The target is RNA 2',3'-cyclic phosphodiesterase from Nitrospirota.

Target sequence: MYLRCFIAVDIPVQIKSDIGDLIAVFKKYNADVKWAVHENLHLTLKFLGKTSEDLLPKIAELLSKVVLSYKPFCIKIYGVGVFPNRKYPRVIWVGIEDSGLLKKLQEDVENAMTSMGFKKEEREFRPHLTLGRVRSQKEMANIIHELDALQARDFGSADINSIKLMQSELRPTGAQYSCLQEIPLGRGKNER

Starting minibinder: SEEEKEKRLQKANTEIFKALDKLYEENGDEDINYLIDAHLQGGIDTPEELYAALKKVYDELNQ

The predicted pose of the binder on its target:
Amino acid sequence: MYLRCFIAVDIPVQIKSDIGDLIAVFKKYNADVKWAVHENLHLTLKFLGKTSEDLLPKIAELLSKVVLSYKPFCIKIYGVGVFPNRKYPRVIWVGIEDSGLLKKLQEDVENAMTSMGFKKEEREFRPHLTLGRVRSQKEMANIIHELDALQARDFGSADINSIKLMQSELRPTGAQYSCLQEIPLGRGKNER
Amino acid sequence: SEEEKEKRLQKANTEIFKALDKLYEENGDEDINYLIDAHLQGGIDTPEELYAALKKVYDELNQ
């Protein structure tokens, strides 16, 4: 059997709720955007895609080894922007400020999954949270205008204590996510 | 003209994005969002570059 899998970190519920409030504000402009369901927001470290169910125990084992060298750490959820740029906005996102630990963790996860035969991502890791996908440029002017004030919006900090092996299932109501395994980070030397 | 070329490319970008949206409905949000974001993270200054990036996403989803 095959599952659609990815590896992610969770976002605090209060931050998801605050982002949901922003999405509700943007919805009032009636732009042609497919907005995210804020309860489903997460930060993807590695997309695995079509994954044999038989590989799941080995994936979890390798991920456990990767994360043992990491103490829990903090990231800042900060800023609102668009990809690729304000002239051709296609994705609306919330940014992540990282001390370098999240990038290093992603590199180690990437390498572990590549060692199992998953395709290596060659593009730079730029962590963000996708708020919506722009279907057409109709009525986008007000959203783009608001980005001037929102590019420095602080949503707070997230403590990263674990990574999750996730499953995505396509349902008539959209994608449904479930956690296959939560894998806690190491506890650090001072906790002994 | 350059303006007419840009308008044609913007229309083409709209059409390829509609095709991606259909694939999104067939493949799930995470696959489409991840691939779109990965191809659109920078270096796009012209309609031609945007079209090329969206086309790569479309081709990756159809392989």
């Amino acid at each position: 059997m095959y599952l659609r899998c990815f590896i992610a970190v969770d976002i605090p519920v209060q931050i998801k709720s605050d982002i949901g409030d922003l999405i509700a504000v943007f919805k009032k402009y009636n732009a042609d955007v497919k907005w995210a369901v804020h309860e489903n927001l997460h930060l993807t470290l590695k997309f695995l895609g079509k994954t044999s169910e038989d590989l799941l125990p080995k994936i979890a084992e390798l991920l456990s080894k990767v994360v043992l060298s990491y103490k829990p750490f903090c990231i800042k959820i900060y800023g609102v922007g668009v990809f690729p740029n304000r002239k051709y906005p296609r994705v609306i996102w919330v940014g992540i400020e990282d001390s370098g630990l999240l990038k290093k963790l992603q590199e180690d996860v990437e390498n572990a999954m590549t060692s199992m035969g998953f395709k290596k991502e060659e593009r730079e890791f730029r962590p963000h949270l996708t708020l919506g996908r722009v279907r057409s440029q109709k009525e986008m002017a007000n959203i783009i205008h608001e980005l001037d004030a929102l590019q420095a919006r602080d949503f707070g900090s997230a403590d990263i204590n674990s990574i999750k092996l996730m499953q995505s299932e396509l349902r008539p109501t959209g994608a449904q996510y479930s956690c296959l395994q939560e894998i806690p980070l190491g506890r650090g030397k001072n906790e002994r | 003209s350059e303006e007419e070329k840009e308008k044609r490319l913007q229309k083409a970008n709209t059409e390829i994005f509609k095709a991606l949206d259909k694939l999104y409905e067939e493949n799930g949000d995470e696959d489409i969002n991840y691939l779109i974001d990965a191809h659109l993270q920078g270096g796009i200054d012209t309609p031609e570059e945007l079209y090329a990036a969206l086309k790569k996403v479309y081709d990756e989803l159809n392989q």

All structures and binding effects described here are computed predictions, not measurements.

## Step 1: Positions 21 and 36

The binder receives Asp21Arg in helix 1 and Ile36Gln in helix 2. Both original residues meet target Arg133, Asp21 through a salt bridge and Ile36 through packing. Predicted binding is weaker, and no reliable pose emerges. Charge repulsion or lost hydrophobic contact could be responsible. The starting design remains the template, the best design so far.

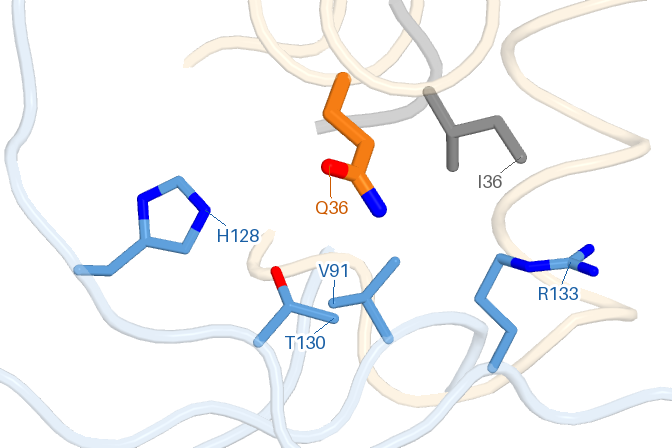
Ile36Gln is overlaid on the template's pose near target His128 and Arg133, with the old side chain gray, the new one orange and target residues blue. These views use one predicted model apiece and draw its polar contacts as dashes; the discussion ignores those that don't recur across predictions.

## Step 2: Position 14

Thr14Asp replaces a helix 1 residue that only grazes target Arg90. Computed binding goes up. Asp14 forms a salt bridge with that arginine and rests against target Ser136, so charge pairing probably explains the gain. This variant becomes the template.

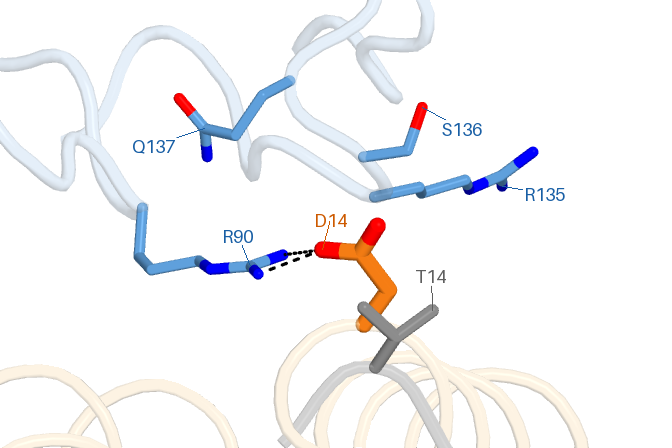
Thr14Asp is shown with target Arg90, Arg135, Ser136 and Gln137.

## Step 3: Positions 26, 40 and 60

Glu26Phe, Leu40Val and Glu60Leu alter one residue in each helix. Leu40 packs against target Arg90, while Glu26 and Glu60 brush target Leu170 and Arg123, respectively. The variant ranks worse and is set aside. The binder shifts: Phe26 finds no stable partner, Leu60 meets target Phe47, and Val40 scarcely reaches target Phe83 and Pro84. Valine may be too short, though its effect is not isolated.

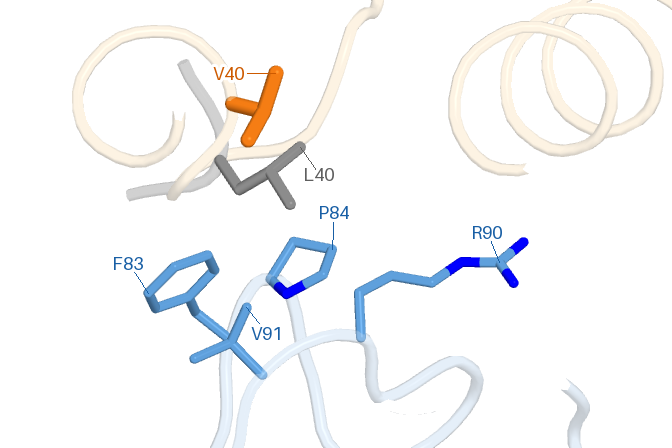
Leu40Val is shown with target Phe83, Pro84, Arg90 and Val91.

## Step 4: Positions 21 and 35

Asp21Glu is paired with Leu35Ile in helix 2. Asp21 bridges to target Arg133 and Arg135, and Leu35 lightly touches target Arg123. Predicted binding is much stronger. Glu21 both packs and pairs with Arg135, and Ile35 settles against Arg123, although binder His39 loses its hydrogen bond there. Closer packing at either position may account for the gain, and both substitutions enter the template.

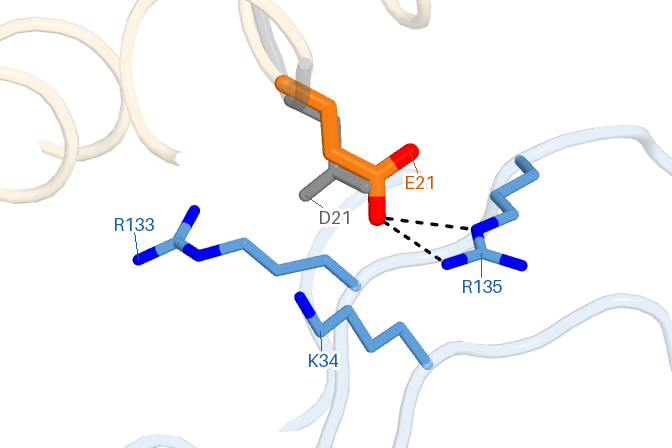
Asp21Glu is shown with target Lys34, Arg133 and Arg135.

## Step 5: Positions 14, 37 and 41

This step combines Asp14Val, Asp37Glu and Gln41Tyr. Asp14 pairs with target Arg90. In helix 2, Asp37 hydrogen-bonds to target His128 and Thr130 and bridges to Arg133, while Gln41 lies against target Phe83 and Arg126. Computed binding goes down sharply, leaving no trustworthy pose, and the template stands. Valine removes a charge, and the longer glutamate may not fit the polar network around position 37.

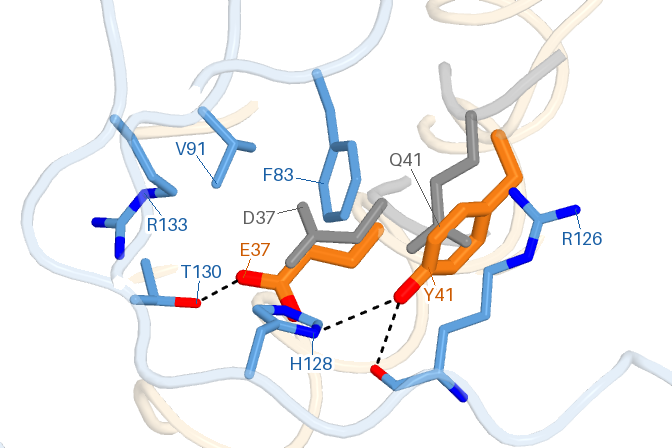
Asp37Glu and Gln41Tyr are shown with target Phe83, Arg126, His128, Thr130 and Arg133.

## Step 6: Positions 13, 17 and 47

Asn13Ser and Phe17Met in helix 1 accompany Pro47Ala in helix 3. Asn13 skims target Arg90, Phe17 packs against target Arg90, Arg133 and Val134, and Pro47 rests on target Tyr88. The set is predicted to boost binding greatly.

Ser13 remains peripheral, and Met17 keeps both arginine contacts. Ala47 adds a backbone hydrogen bond to Tyr88, plausibly because alanine has the amide hydrogen that proline lacks. Binder Gln10 also gains contacts with target Tyr88 and Arg90. The credit cannot be divided, and all three substitutions carry forward.

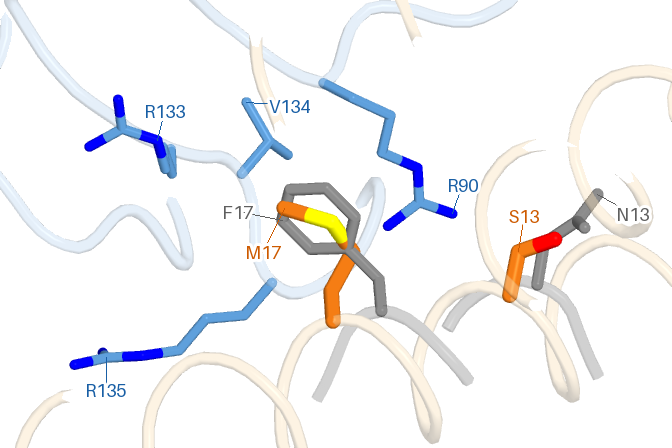
Phe17Met and Asn13Ser are shown with target Arg90, Arg133, Val134 and Arg135.

## Step 7: Position 14

Asp14Trp replaces the aspartate that pairs with target Arg90 and now lies against target Arg135 and Ser136. The variant ranks far worse and has no dependable pose. A bulky, neutral ring probably suits this positively charged patch poorly, and Asp14 stays.

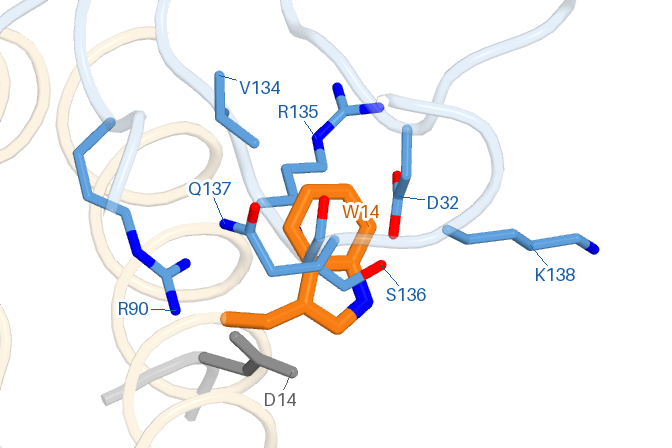
Asp14Trp is overlaid on the template's pose near target Arg90, Arg135 and Ser136.

## Step 8: Positions 14 and 60

Asp14Pro and Glu60Phe replace the salt-bridge partners of target Arg90 and Arg123, respectively. Predicted binding is far weaker, with no convincing placement of the binder. Two charge pairs are forfeited, and proline may also distort helix 1. Neither substitution is kept.

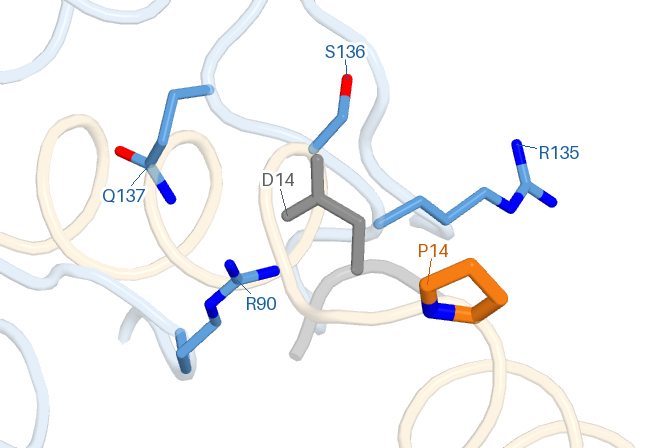
Asp14Pro is overlaid on the template's pose near target Arg90, Arg135 and Ser136.

## Step 9: Positions 14 and 34

Asp14Gln changes the partner of target Arg90, and Tyr34Ser changes a helix 2 residue resting on target Glu121. Computed binding goes down, so the template is retained. Gln14 touches target Ser136 but makes no salt bridge, while Ser34 meets target Phe47 instead of Glu121. Polarity alone seems insufficient at position 14, although losing the tyrosine may contribute.

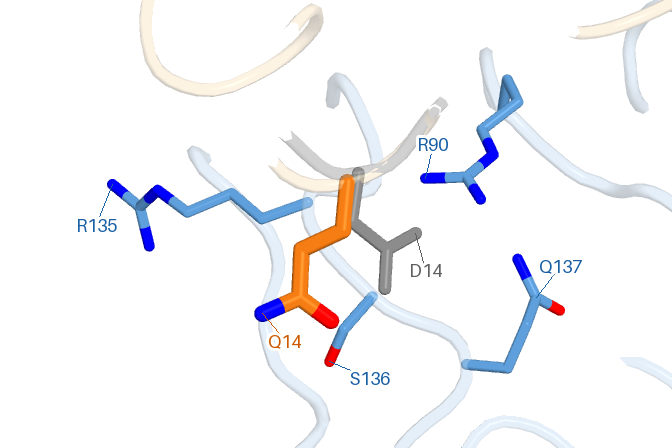
Asp14Gln is shown with target Arg90, Arg135, Ser136 and Gln137.

## Step 10: Positions 10, 34 and 45

The substitutions are Gln10Tyr, Tyr34Lys and Asp45Leu. Gln10 packs against target Tyr88 and hydrogen-bonds to Arg90, Tyr34 contacts target Glu121, and the loop residue Asp45 grazes Tyr88. Together they are predicted to diminish binding severely and are dropped. Tyr10 holds Tyr88 but loses the Arg90 bond, and the binder's Lys34 and Leu45 make little or no contact. Binder Met17 and Ile36 also leave target Arg133, suggesting a wider loosening.

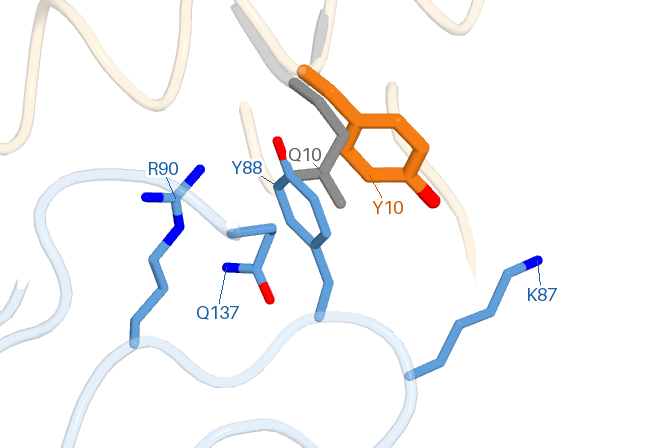
Gln10Tyr is shown with target Lys87, Tyr88, Arg90 and Gln137.

## Step 11: Positions 28, 36 and 46

Two loop substitutions, Gly28Ser and Thr46Ser, join Ile36Ala. Gly28 makes a backbone hydrogen bond to target Ser168, Ile36 leans on target Arg133, and Thr46 has only slight contact with target Tyr88. The combination ranks far worse, gives no credible pose and is discarded. The first loop may need glycine's flexibility, or alanine may leave a gap beside Arg133.

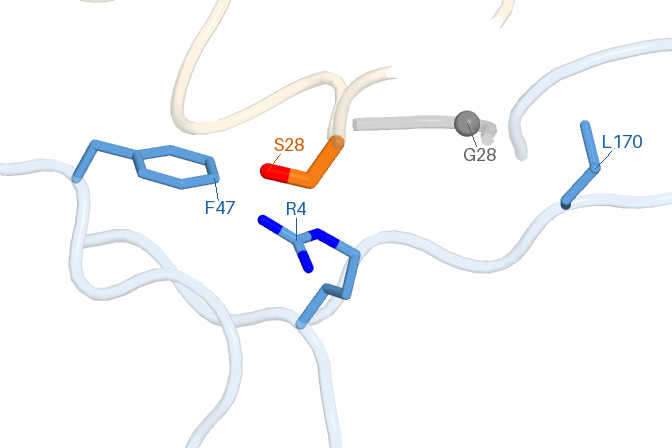
Gly28Ser is overlaid on the template's pose near target Arg4, Phe47 and Leu170.

## Step 12: Positions 14, 40 and 47

Asp14Leu, Leu40Met and Ala47Met are tested together. Asp14 pairs with target Arg90, Leu40 sits loosely by target Phe83, Pro84, Arg90 and Val91, and Ala47 bonds to target Tyr88. Computed binding goes down steeply, and the pose is unresolved. The missing charge is again a likely cause, which leaves the methionines hard to judge. The template is unchanged.

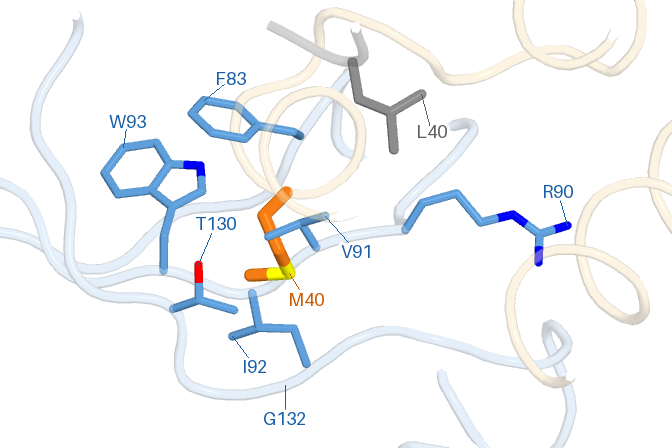
Leu40Met is overlaid on the template's pose near target Phe83, Arg90, Val91 and Trp93.

## Step 13: Positions 38 and 41

Ala38Glu and Gln41Phe both lie in helix 2. Ala38 just reaches target Arg123, while Gln41 packs against target Phe83 and Arg126, with a backbone hydrogen bond to the latter. Predicted binding is about the same, and the template stays. Glu38 packs against Arg123 and bridges to Arg126, whereas Phe41 preserves the packing without the hydrogen bond. Binder Gly28 and Leu50 also lose contacts, so gains and losses may cancel.

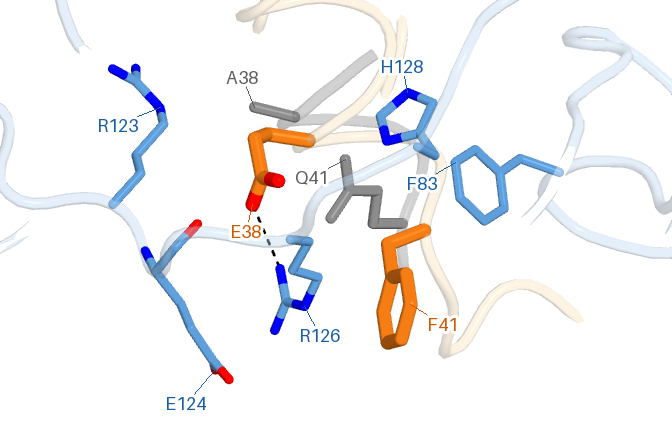
Gln41Phe and Ala38Glu are shown with target Phe83, Arg123, Arg126 and His128.

## Step 14: Positions 17 and 33

Met17Phe restores the starting residue, alongside Asn33Asp in helix 2. Met17 lies against target Arg90 and Arg133, and Asn33 hydrogen-bonds to Arg133. The pair is predicted to diminish binding markedly and is not adopted. Asp33 trades its hydrogen bonds for a salt bridge, Phe17 leaves Arg90 while gaining target Val134 and Arg135, and binder Gln10 loses its Arg90 bond. The new charge pair apparently cannot offset these losses.

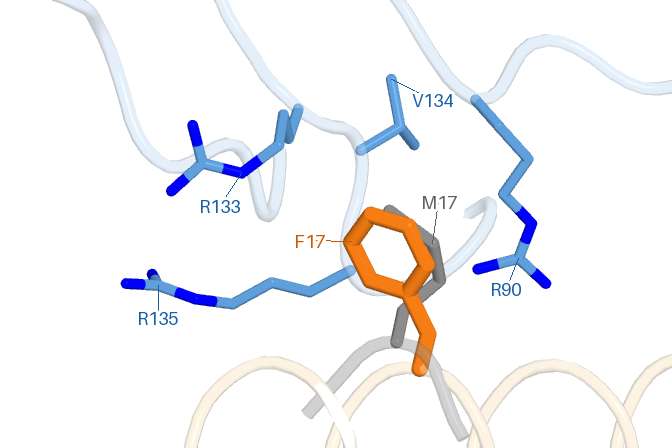
Met17Phe is shown with target Arg90, Arg133, Val134 and Arg135.

## Step 15: Position 46

Thr46Met changes the loop residue just before helix 3, which only brushes target Tyr88. Predicted binding is much weaker, no reliable pose is found, and Thr46 stays. So slight a contact does not explain the result; threonine may instead help shape the start of the helix.

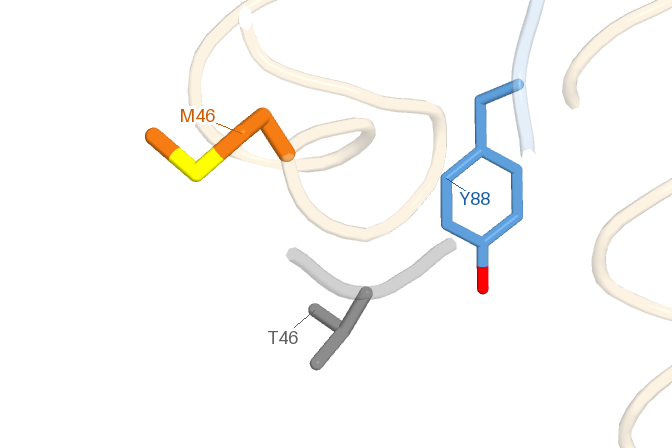
Thr46Met is overlaid on the template's pose beside target Tyr88.

## What the predictions favor

The best design is the template from step 6, carrying Asn13Ser, Thr14Asp, Phe17Met, Asp21Glu, Leu35Ile and Pro47Ala. It ranks far better than the start, and its interface is predicted with confidence.

Final sequence: SEEEKEKRLQKASDEIMKALEKLYEENGDEDINYIIDAHLQGGIDTAEELYAALKKVYDELNQ

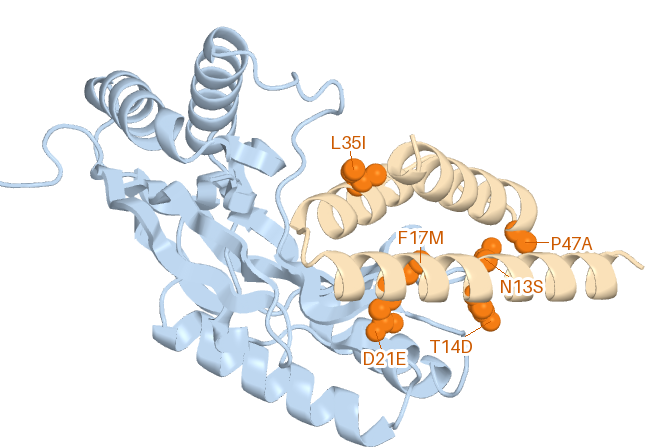
The final complex shows the target in pale blue, the binder in pale orange and the side chains that differ from the start as orange spheres.

The predictions favor acidic side chains facing the target's arginines: binder Asp14 at Arg90, Glu21 at Arg135, Asp37 at Arg133 and Glu60 at Arg123. Asp14 has the clearest support, since it helps on its own and every variant replacing it ranks worse.

Around these charges, the favored binder packs hydrophobic Met17 and Ile36 against target Arg133, and places neutral, hydrogen-bonding Gln10 and Asn33 at target Arg90 and Arg133. Small Ala47 offers its backbone to target Tyr88, while position 41 tolerates phenylalanine when paired with Glu38. These preferences are less certain because they come from combined substitutions.

The predictions argue against neutral or bulky residues at position 14 and methionine at 46. More tentatively, they disfavor a positive charge at 21, smaller or polar replacements for Ile36, and replacing Tyr34 with serine or lysine.